# Nanobody edits against mite 6-pyruvoyl tetrahydrobiopterin synthase

The target was 6-pyruvoyl tetrahydrobiopterin synthase from Acari (mites and ticks).

Target sequence: MGTSTSSPLVYLTRIESFSACHRLHSIRLSEEENRELFGKCNNLNGHGHNYKVEVTVKGVVDRLTGMVMNLTDLKFIINDVLKQLDHKNIDKDVPYFAEKQLVSSAENIAVFIFEKMSEKLSHCVSLHSIKLYETDKNVVEYRGKFQ

Starting nanobody, numbered sequentially rather than by an antibody scheme: QVQLVESGGGLVQAGGSLRLSCAVSGRTSDIFRTGWFRQAPGKEREFVATITRAFGDTLYADSVKGRFTISRDTAKNMVFLQMNSLKIEDTALYYCAVAEPTGGRPRSSPDQYAYWGQGTQVTVSS

The two are predicted to dock like this:
């Protein structure tokens, strides 16, 4: 028996949720431009969402366990990342956004989650994608790529 | 596949400044983070600074905080290290390196970084 045996490469998705509030506002735009661009989402007092996050990892199925990774471990890691956002005002309470003055769009939140997940996942799996549902109809997917 | 070219090294008196550049080319779609490391003769490679590509999140070694600044030009795939108030202890071969999104490794760990340049020499004299 050599080392040339192959194992299936499998994509594993875990879904978790969090709630947060935010305001869509860019310091790089005038007050008028912000109101025109973001509309009601620019309200000074902010608004909230019940977000859903699909985290997809990929890895080789372990021949002894039959798993890519333990789902309980994946759950724990995801929730450790999401606690940074959960029950928070993203613009004011999350240093990553506040200090960089980043617009807290679904796109930028998805990139944030991807970055933090990549720091915490086991080296035995790769982070494939973050799919973030702001509502049932507003979905953003980030796969860790740049153009 | 990915090529990194450092430049800007040289000889400088203590207290002086240098600006290092790292040009990154090739298949860069997966490059997520760029870092600077250094290696003095007879010593292990040491973390200096890192910056994420998307939003410029930075981390510095304690030994360089307040003196060195990492920055980027995302349009040109370039990363810079501004080194001020240089000390004799900063003398080293400086490497840039780039990382792909992989799990479970600190940003300061050389193991995080998949591709490395050949280095540029910085020599600080009294």
């Amino acid at each position: 028996m050599g080392t040339s045996t192959s194992s299936p490469l499998v994509y594993l998705t875990r879904i978790e949720s969090f709630s947060a509030c935010h305001r869509l506002h860019s310091i790089r735009l005038s007050e008028e431009e912000n109101r025109e661009l973001f509309g009601k989402c620019n309200n000074l007092n902010g608004h909230g969402h019940n977000y859903k996050v699909e985290v997809t990892v990929k890895g080789v199925v372990d021949r002894l366990t039959g798993m890519v990774m333990n789902l309980t471990d994946l759950k724990f890691i995801i929730n450790d990342v999401l606690k940074q956002l959960d029950h928070k005002n993203i613009d004011k309470d999350v240093p990553y956004f506040a200090e960089k003055q980043l617009v807290s769009s679904a796109e930028n939140i998805a990139v944030f989650i991807f970055e933090k997940m990549s720091e915490k996942l086991s080296h035995c799996v790769s982070l494939h994608s973050i799919k973030l549902y702001e509502t049932d109809k507003n979905v953003v997917e980030y796969r860790g790529k740049f153009q | 596949q990915v090529q990194l070219v450092e430049s800007g090294g040289g000889l400088v008196q203590a207290g002086g400044s240098l600006r290092l550049s790292c040009a990154v080319s090739g298949r860069t779609s997966d490059i997520f983070r760029t870092g600077w490391f250094r290696q003095a003769p007879g010593k292990e490679r040491e973390f200096v600074a890192t910056i994420t590509r998307a939003f410029g999140d930075t981390l510095y070694a304690d030994s360089v905080k307040g003196r060195f600044t990492i920055s980027r030009d995302t349009a040109k795939n370039m990363v810079f290290l501004q080194m001020n108030s240089l000390k004799i202890e900063d003398t080293a071969l400086y490497y840039c390196a780039v990382a792909e999104p992989t799990g479970g490794r600190p940003r300061s760990s050389p193991d995080q970084y998949a591709y490395w340049g050949q280095g540029t020499q910085v020599t600080v004299s009294s």

All structures and effects on binding were computed, not measured, and rest on how a model judged each interface.

## 1. Ser29→Met

Ser29→Met, in CDR1, was predicted to be severely damaging. Ser29 had formed a backbone-to-backbone hydrogen bond with Phe146, in the target's C-terminal tail, whereas the methionine candidate could not be placed reliably on the target. That bond needs no particular side chain, so the longer residue may have disturbed the loop presenting it. The starting design remained the current lead.

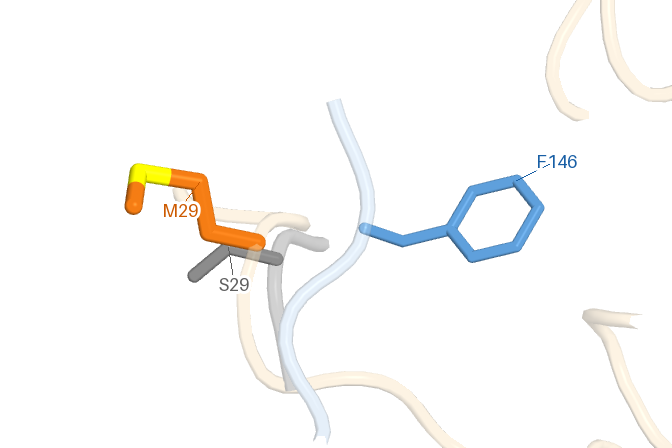
Ser29→Met beside target Phe146, with the old side chain in gray, the new one in orange and target residues in blue. Each close-up shows one of several predicted models, with close polar atoms joined by dashes; a bond that most other predictions lack is treated as absent in the text.

## 2. Arg53→Tyr

In CDR2, Arg53→Tyr was expected to hurt binding badly. The arginine had rested against target Phe146, and with tyrosine no dependable binding mode emerged. A rigid ring may have been a poor substitute for a flexible, positively charged side chain that can lie along an aromatic face. Arg53 was kept.

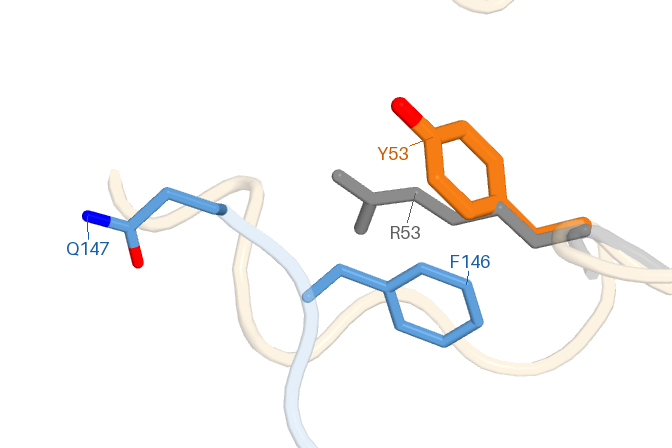
Arg53→Tyr near target Phe146 and Gln147, with the candidate superimposed on the earlier design's pose.

## 3. Gly104→Tyr

The CDR3 edit Gly104→Tyr was predicted to be highly damaging and was dropped. Gly104 had made a main-chain hydrogen bond with Leu121, in a target loop, but the candidate's position on the target was uncertain. Glycine permits close backbone approach and unusual turns, either of which tyrosine could have prevented.

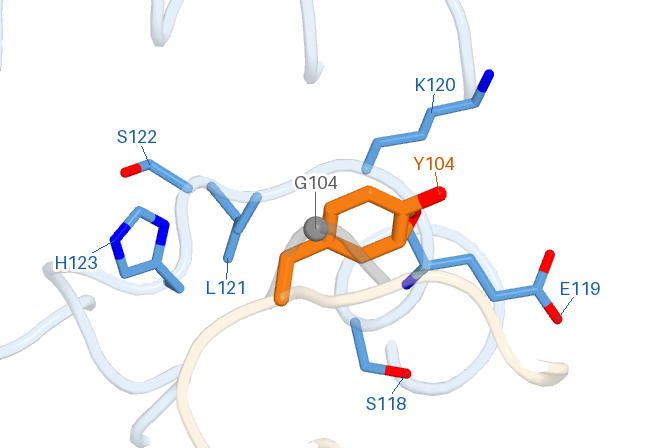
Gly104→Tyr alongside the target stretch from Ser118 to His123.

## 4. Phe32→Trp

Enlarging a CDR1 ring through Phe32→Trp was expected to hurt binding. Phe32 had leaned on target Phe146, while the tryptophan candidate yielded no trustworthy complex. The bulkier indole may have exceeded the space available there, and the edit was not retained.

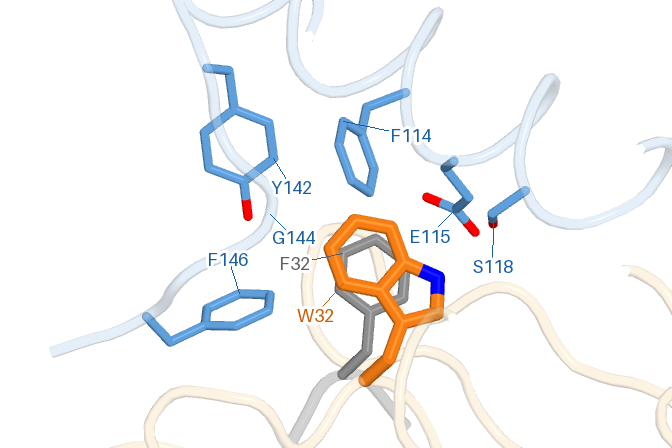
Phe32→Trp among target Phe114, Glu115, Ser118, Tyr142, Gly144 and Phe146.

## 5. Phe55→Thr

Phe55→Thr, in CDR2, was predicted to do major damage. The phenylalanine had nestled among target Tyr96, Lys100, Leu102, Asn108 and Val111, a patch built mostly from helices. With threonine, the complex could not be modelled convincingly. A short, polar side chain probably could not cover the surface that the ring had buried, and Phe55 stayed.

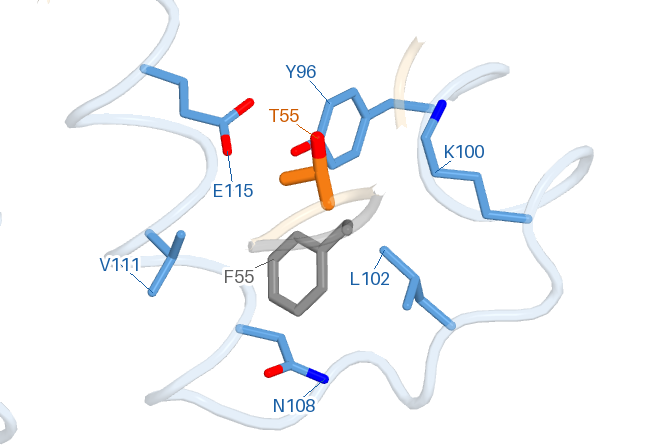
Phe55→Thr near target Tyr96, Lys100, Leu102, Asn108, Val111 and Glu115, with the candidate overlaid on the earlier design's pose.

## 6. Phe32→Tyr

Phe32→Tyr was expected to hurt severely and was discarded. Adding only a hydroxyl to the ring that met target Phe146 left the nanobody without a reliable placement. Together with the tryptophan result, this suggested that the site had little room for anything larger or more polar than phenylalanine.

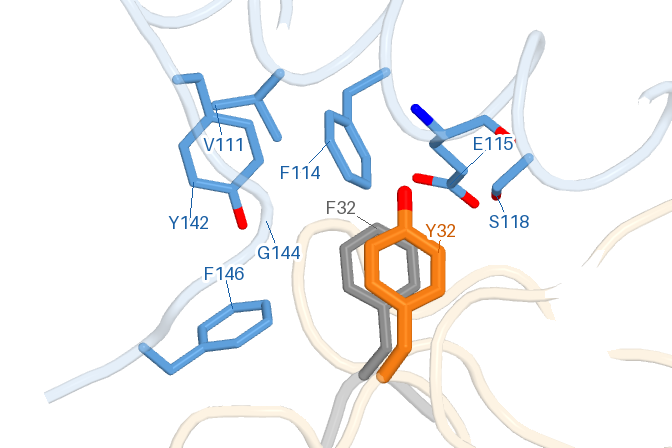
Phe32→Tyr among target Val111, Phe114, Glu115, Ser118, Tyr142, Gly144 and Phe146.

## 7. Arg33→Asp

Reversing a CDR1 charge with Arg33→Asp was predicted to be very damaging. Arg33 had formed a salt bridge with Glu119, on a target helix, and the aspartate candidate gave no credible binding mode. A short, acidic side chain plausibly suited this neighborhood poorly, since it would repel the glutamate. The current lead was unchanged.

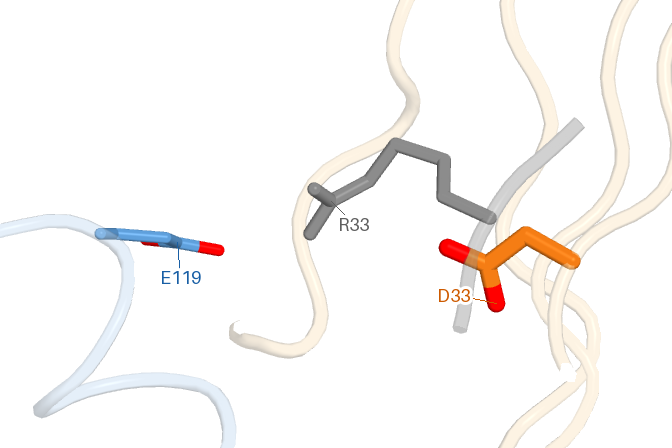
Arg33→Asp near target Glu119.

## 8. Arg33→Asn

The neutral edit Arg33→Asn was also expected to hurt greatly. The arginine that had paired with target Glu119 was gone, and the complex was again uncertain. Because asparagine is uncharged, repulsion alone could not account for both results; the small size shared by the two replacements may have mattered. This candidate was set aside.

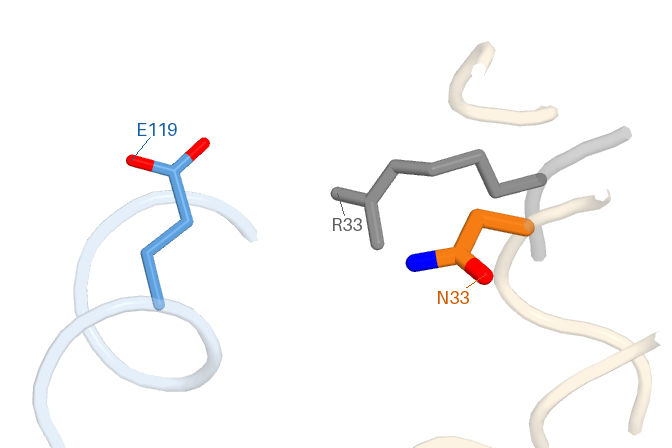
Arg33→Asn near target Glu119.

## 9. Phe32→Leu

Phe32→Leu was predicted to be advantageous, and the candidate became the current lead. Where phenylalanine had met target Phe146, leucine settled against target Phe114 and Gly144. The neighboring binder residue Arg33 exchanged its salt bridge with target Glu119 for a hydrogen bond to Ser118, so that bridge appeared dispensable. A compact, nonpolar side chain probably fitted a space that tryptophan and tyrosine had overfilled.

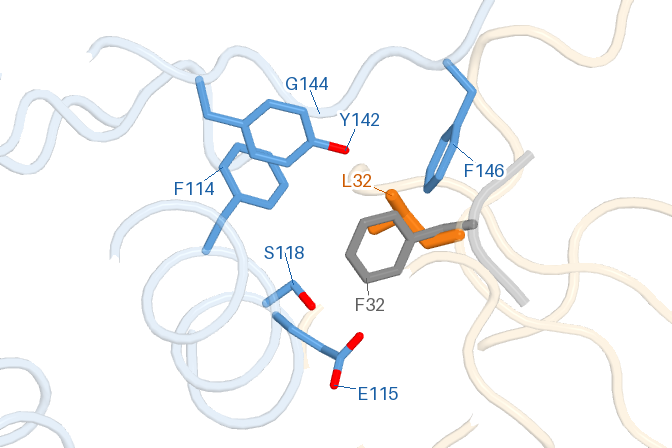
Phe32→Leu among target Phe114, Glu115, Ser118, Tyr142, Gly144 and Phe146.

## 10. Gly104→Asp

On the Leu32 background, Gly104→Asp was expected to hurt binding. In the current lead, Gly104 only skimmed the target from Ser118 to His123. Aspartate made a backbone hydrogen bond with target Leu121 and pressed against Ser122, so the contacts did not explain the decline. As with tyrosine, the cost may have lain in losing glycine's conformational freedom. Gly104 was retained.

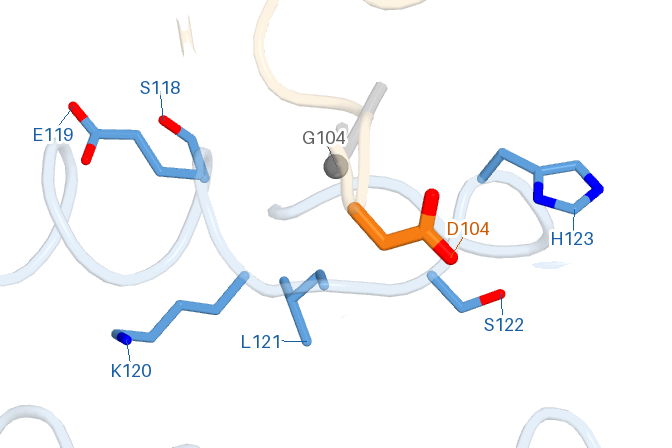
Gly104→Asp alongside target residues Ser118 to His123.

## 11. Ser29→Ala

Ser29→Ala was predicted to be damaging and was not carried forward. Alanine preserved the main-chain hydrogen bond with target Phe146, leaving no evident cause at the interface. Since methionine had also fared poorly, the serine hydroxyl may have helped to shape CDR1.

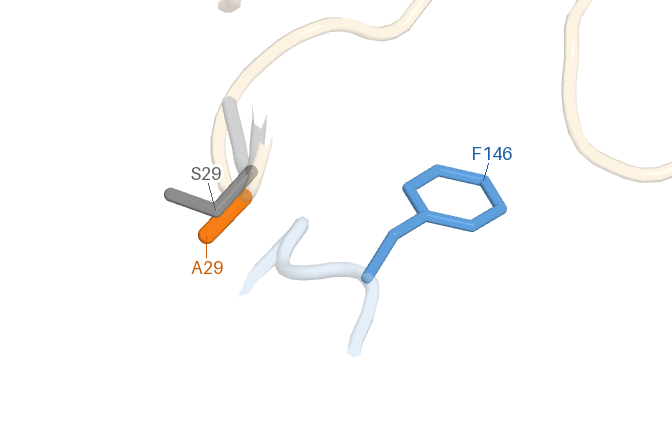
Ser29→Ala beside target Phe146.

## 12. Asp57→Glu

Lengthening a CDR2 acid through Asp57→Glu was expected to hurt substantially. Asp57 had lain against target Tyr96 and Lys100, forming a salt bridge with the lysine while sitting close to the like-charged Glu115. The glutamate candidate had no well-defined position on the target. Its extra methylene may have moved the charge away from the lysine or toward the target's acid, and Asp57 was kept.

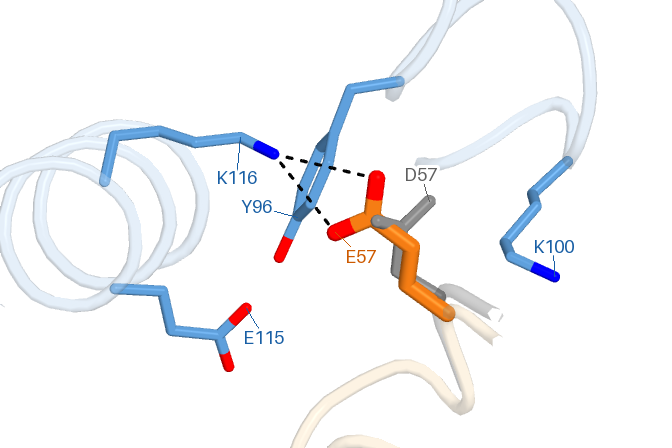
Asp57→Glu near target Tyr96, Lys100, Glu115 and Lys116.

## 13. Pro106→Leu

Pro106→Leu, in CDR3, was predicted to be damaging. Proline had only grazed target Glu119, and leucine made no persistent contact with the target. So small a change in contact explained little, and proline's contribution may instead have been to restrain the loop. The edit was dropped.

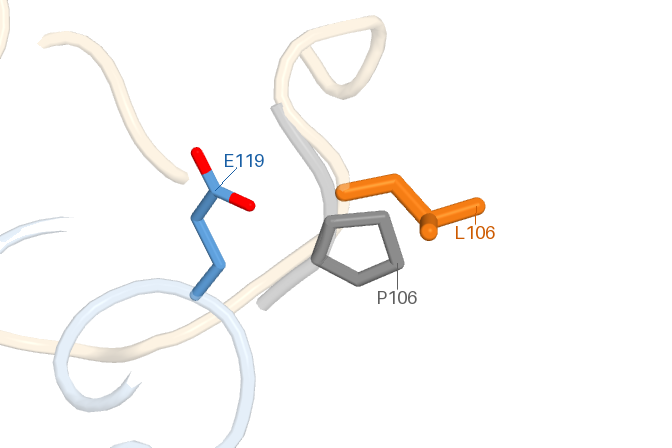
Pro106→Leu near target Glu119.

## 14. Arg33→Tyr

Arg33→Tyr was expected to help, and it joined Leu32 in the current lead. Arginine had been hydrogen-bonded to target Ser118, which tyrosine merely brushed, so direct contacts did not account for the gain. Position 33 evidently needed no positive charge on this background. A large side chain may have supported the surrounding loops better than aspartate or asparagine, although those had been tried before Leu32 was present.

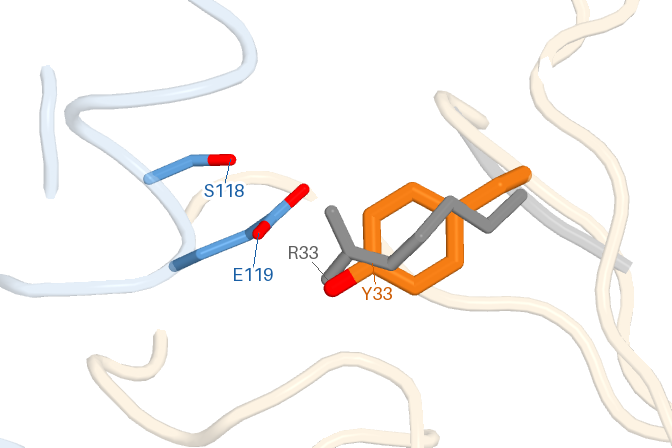
Arg33→Tyr near target Ser118 and Glu119.

## 15. Asp30→Lys

The CDR1 charge reversal Asp30→Lys was predicted to be strongly damaging. Aspartate had both touched Lys145 in the target's tail and formed a salt bridge with it. Lysine kept the contact but lost the bridge. Replacing an attractive pair with two positive side chains was the likely cause, and Asp30 remained.

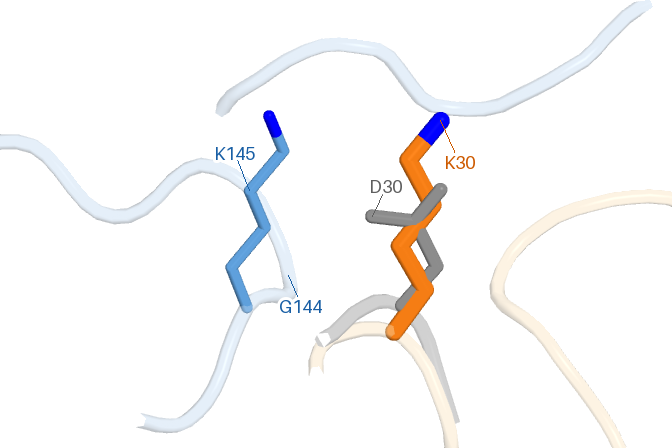
Asp30→Lys beside target Gly144 and Lys145.

## 16. Arg105→Gly

Arg105→Gly, in CDR3, was predicted to be highly advantageous and was adopted into the current lead. The arginine had rested on target His123, whereas glycine formed backbone-to-backbone hydrogen bonds with target Ser118 and Leu121. Binder Gly104 gained similar bonds with target Ser122 and Val125.

Elsewhere, binder Leu32 and Pro101 lost contact with target Phe114, and Pro101 gave up a main-chain bond with target Leu127. Removing the side chain apparently let CDR3 lie closely along the end of the helix and the loop beyond it, outweighing those losses.

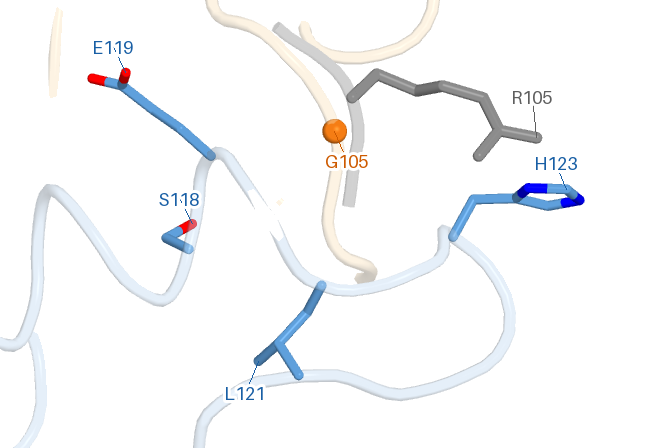
Arg105→Gly near target Ser118, Glu119, Leu121 and His123.

## 17. Pro106→Phe

Pro106→Phe was expected to hurt heavily and was not kept. Like proline, phenylalanine made only glancing contact with target Glu119, but the neighboring binder residues rearranged. Gly105 lost its backbone bonds with target Ser118 and Leu121, and Gly104 traded its bond with target Val125 for one with Leu121. Binder Leu32 and Pro101 regained contact with target Phe114, which did not compensate. Taken with the leucine result, this suggested that proline held CDR3 in a favorable shape.

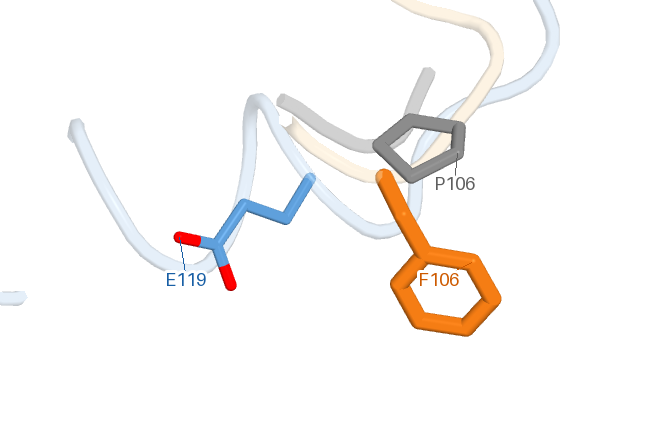
Pro106→Phe near target Glu119.

## 18. Ala54→Ile

In CDR2, Ala54→Ile was predicted to be severely damaging. Alanine had sat against target Phe146; isoleucine kept that contact and also reached target Val111, while binder Gly104 gained a backbone bond with target His123. These additions did not explain the outcome, although a branched side chain may have strained a snug site. Ala54 was retained.

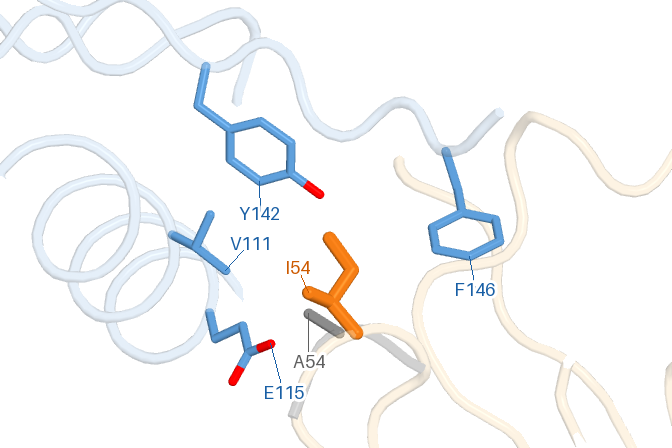
Ala54→Ile among target Val111, Glu115, Tyr142 and Phe146.

## Final design

The best design was candidate 16, which combined Phe32→Leu, Arg33→Tyr and Arg105→Gly. It was predicted to bind far better than the starting nanobody, and its interface was modelled with confidence.

Final sequence: QVQLVESGGGLVQAGGSLRLSCAVSGRTSDILYTGWFRQAPGKEREFVATITRAFGDTLYADSVKGRFTISRDTAKNMVFLQMNSLKIEDTALYYCAVAEPTGGGPRSSPDQYAYWGQGTQVTVSS

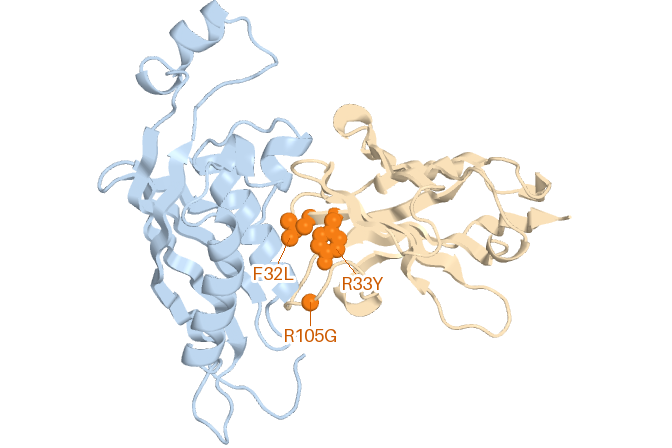
The whole final complex, with the target in pale blue, the binder in pale orange and side chains that differ from the start as orange spheres.

## What the predictions favor

At the target's C-terminal tail, the predictions favored a close fit around Phe146. Binder Ser29 supplied a backbone hydrogen bond, while Arg53 and the small Ala54 lay against the ring. Position 32 did best with a compact, nonpolar leucine, which in the final model touched target Gly144 and Phe146. An acid at binder position 30 complemented target Lys145. Tyrosine was preferred at position 33, though without a clear contact to explain it.

On the target patch around Tyr96, Lys100 and Val111, the predictions favored a large hydrophobic ring at binder position 55 and the short acid Asp57 to pair with Lys100. Nearby, binder Thr52 met target Glu115, although it was never varied.

Along target Ser118 to Val125, the preference was for backbone hydrogen bonding through binder Gly104 and Gly105, followed by Pro106. Binder Arg107, also untested, formed a salt bridge with target Glu119 despite lying near the positive Lys116.

The changes to avoid were added bulk at binder positions 32 and 54, a positive charge at 30, short polar residues at 33 and 55, a longer acid at 57, and the tested replacements of Ser29, Arg53, Gly104 and Pro106. Extra contacts did not by themselves improve predicted binding, and the largest gain came from removing a side chain.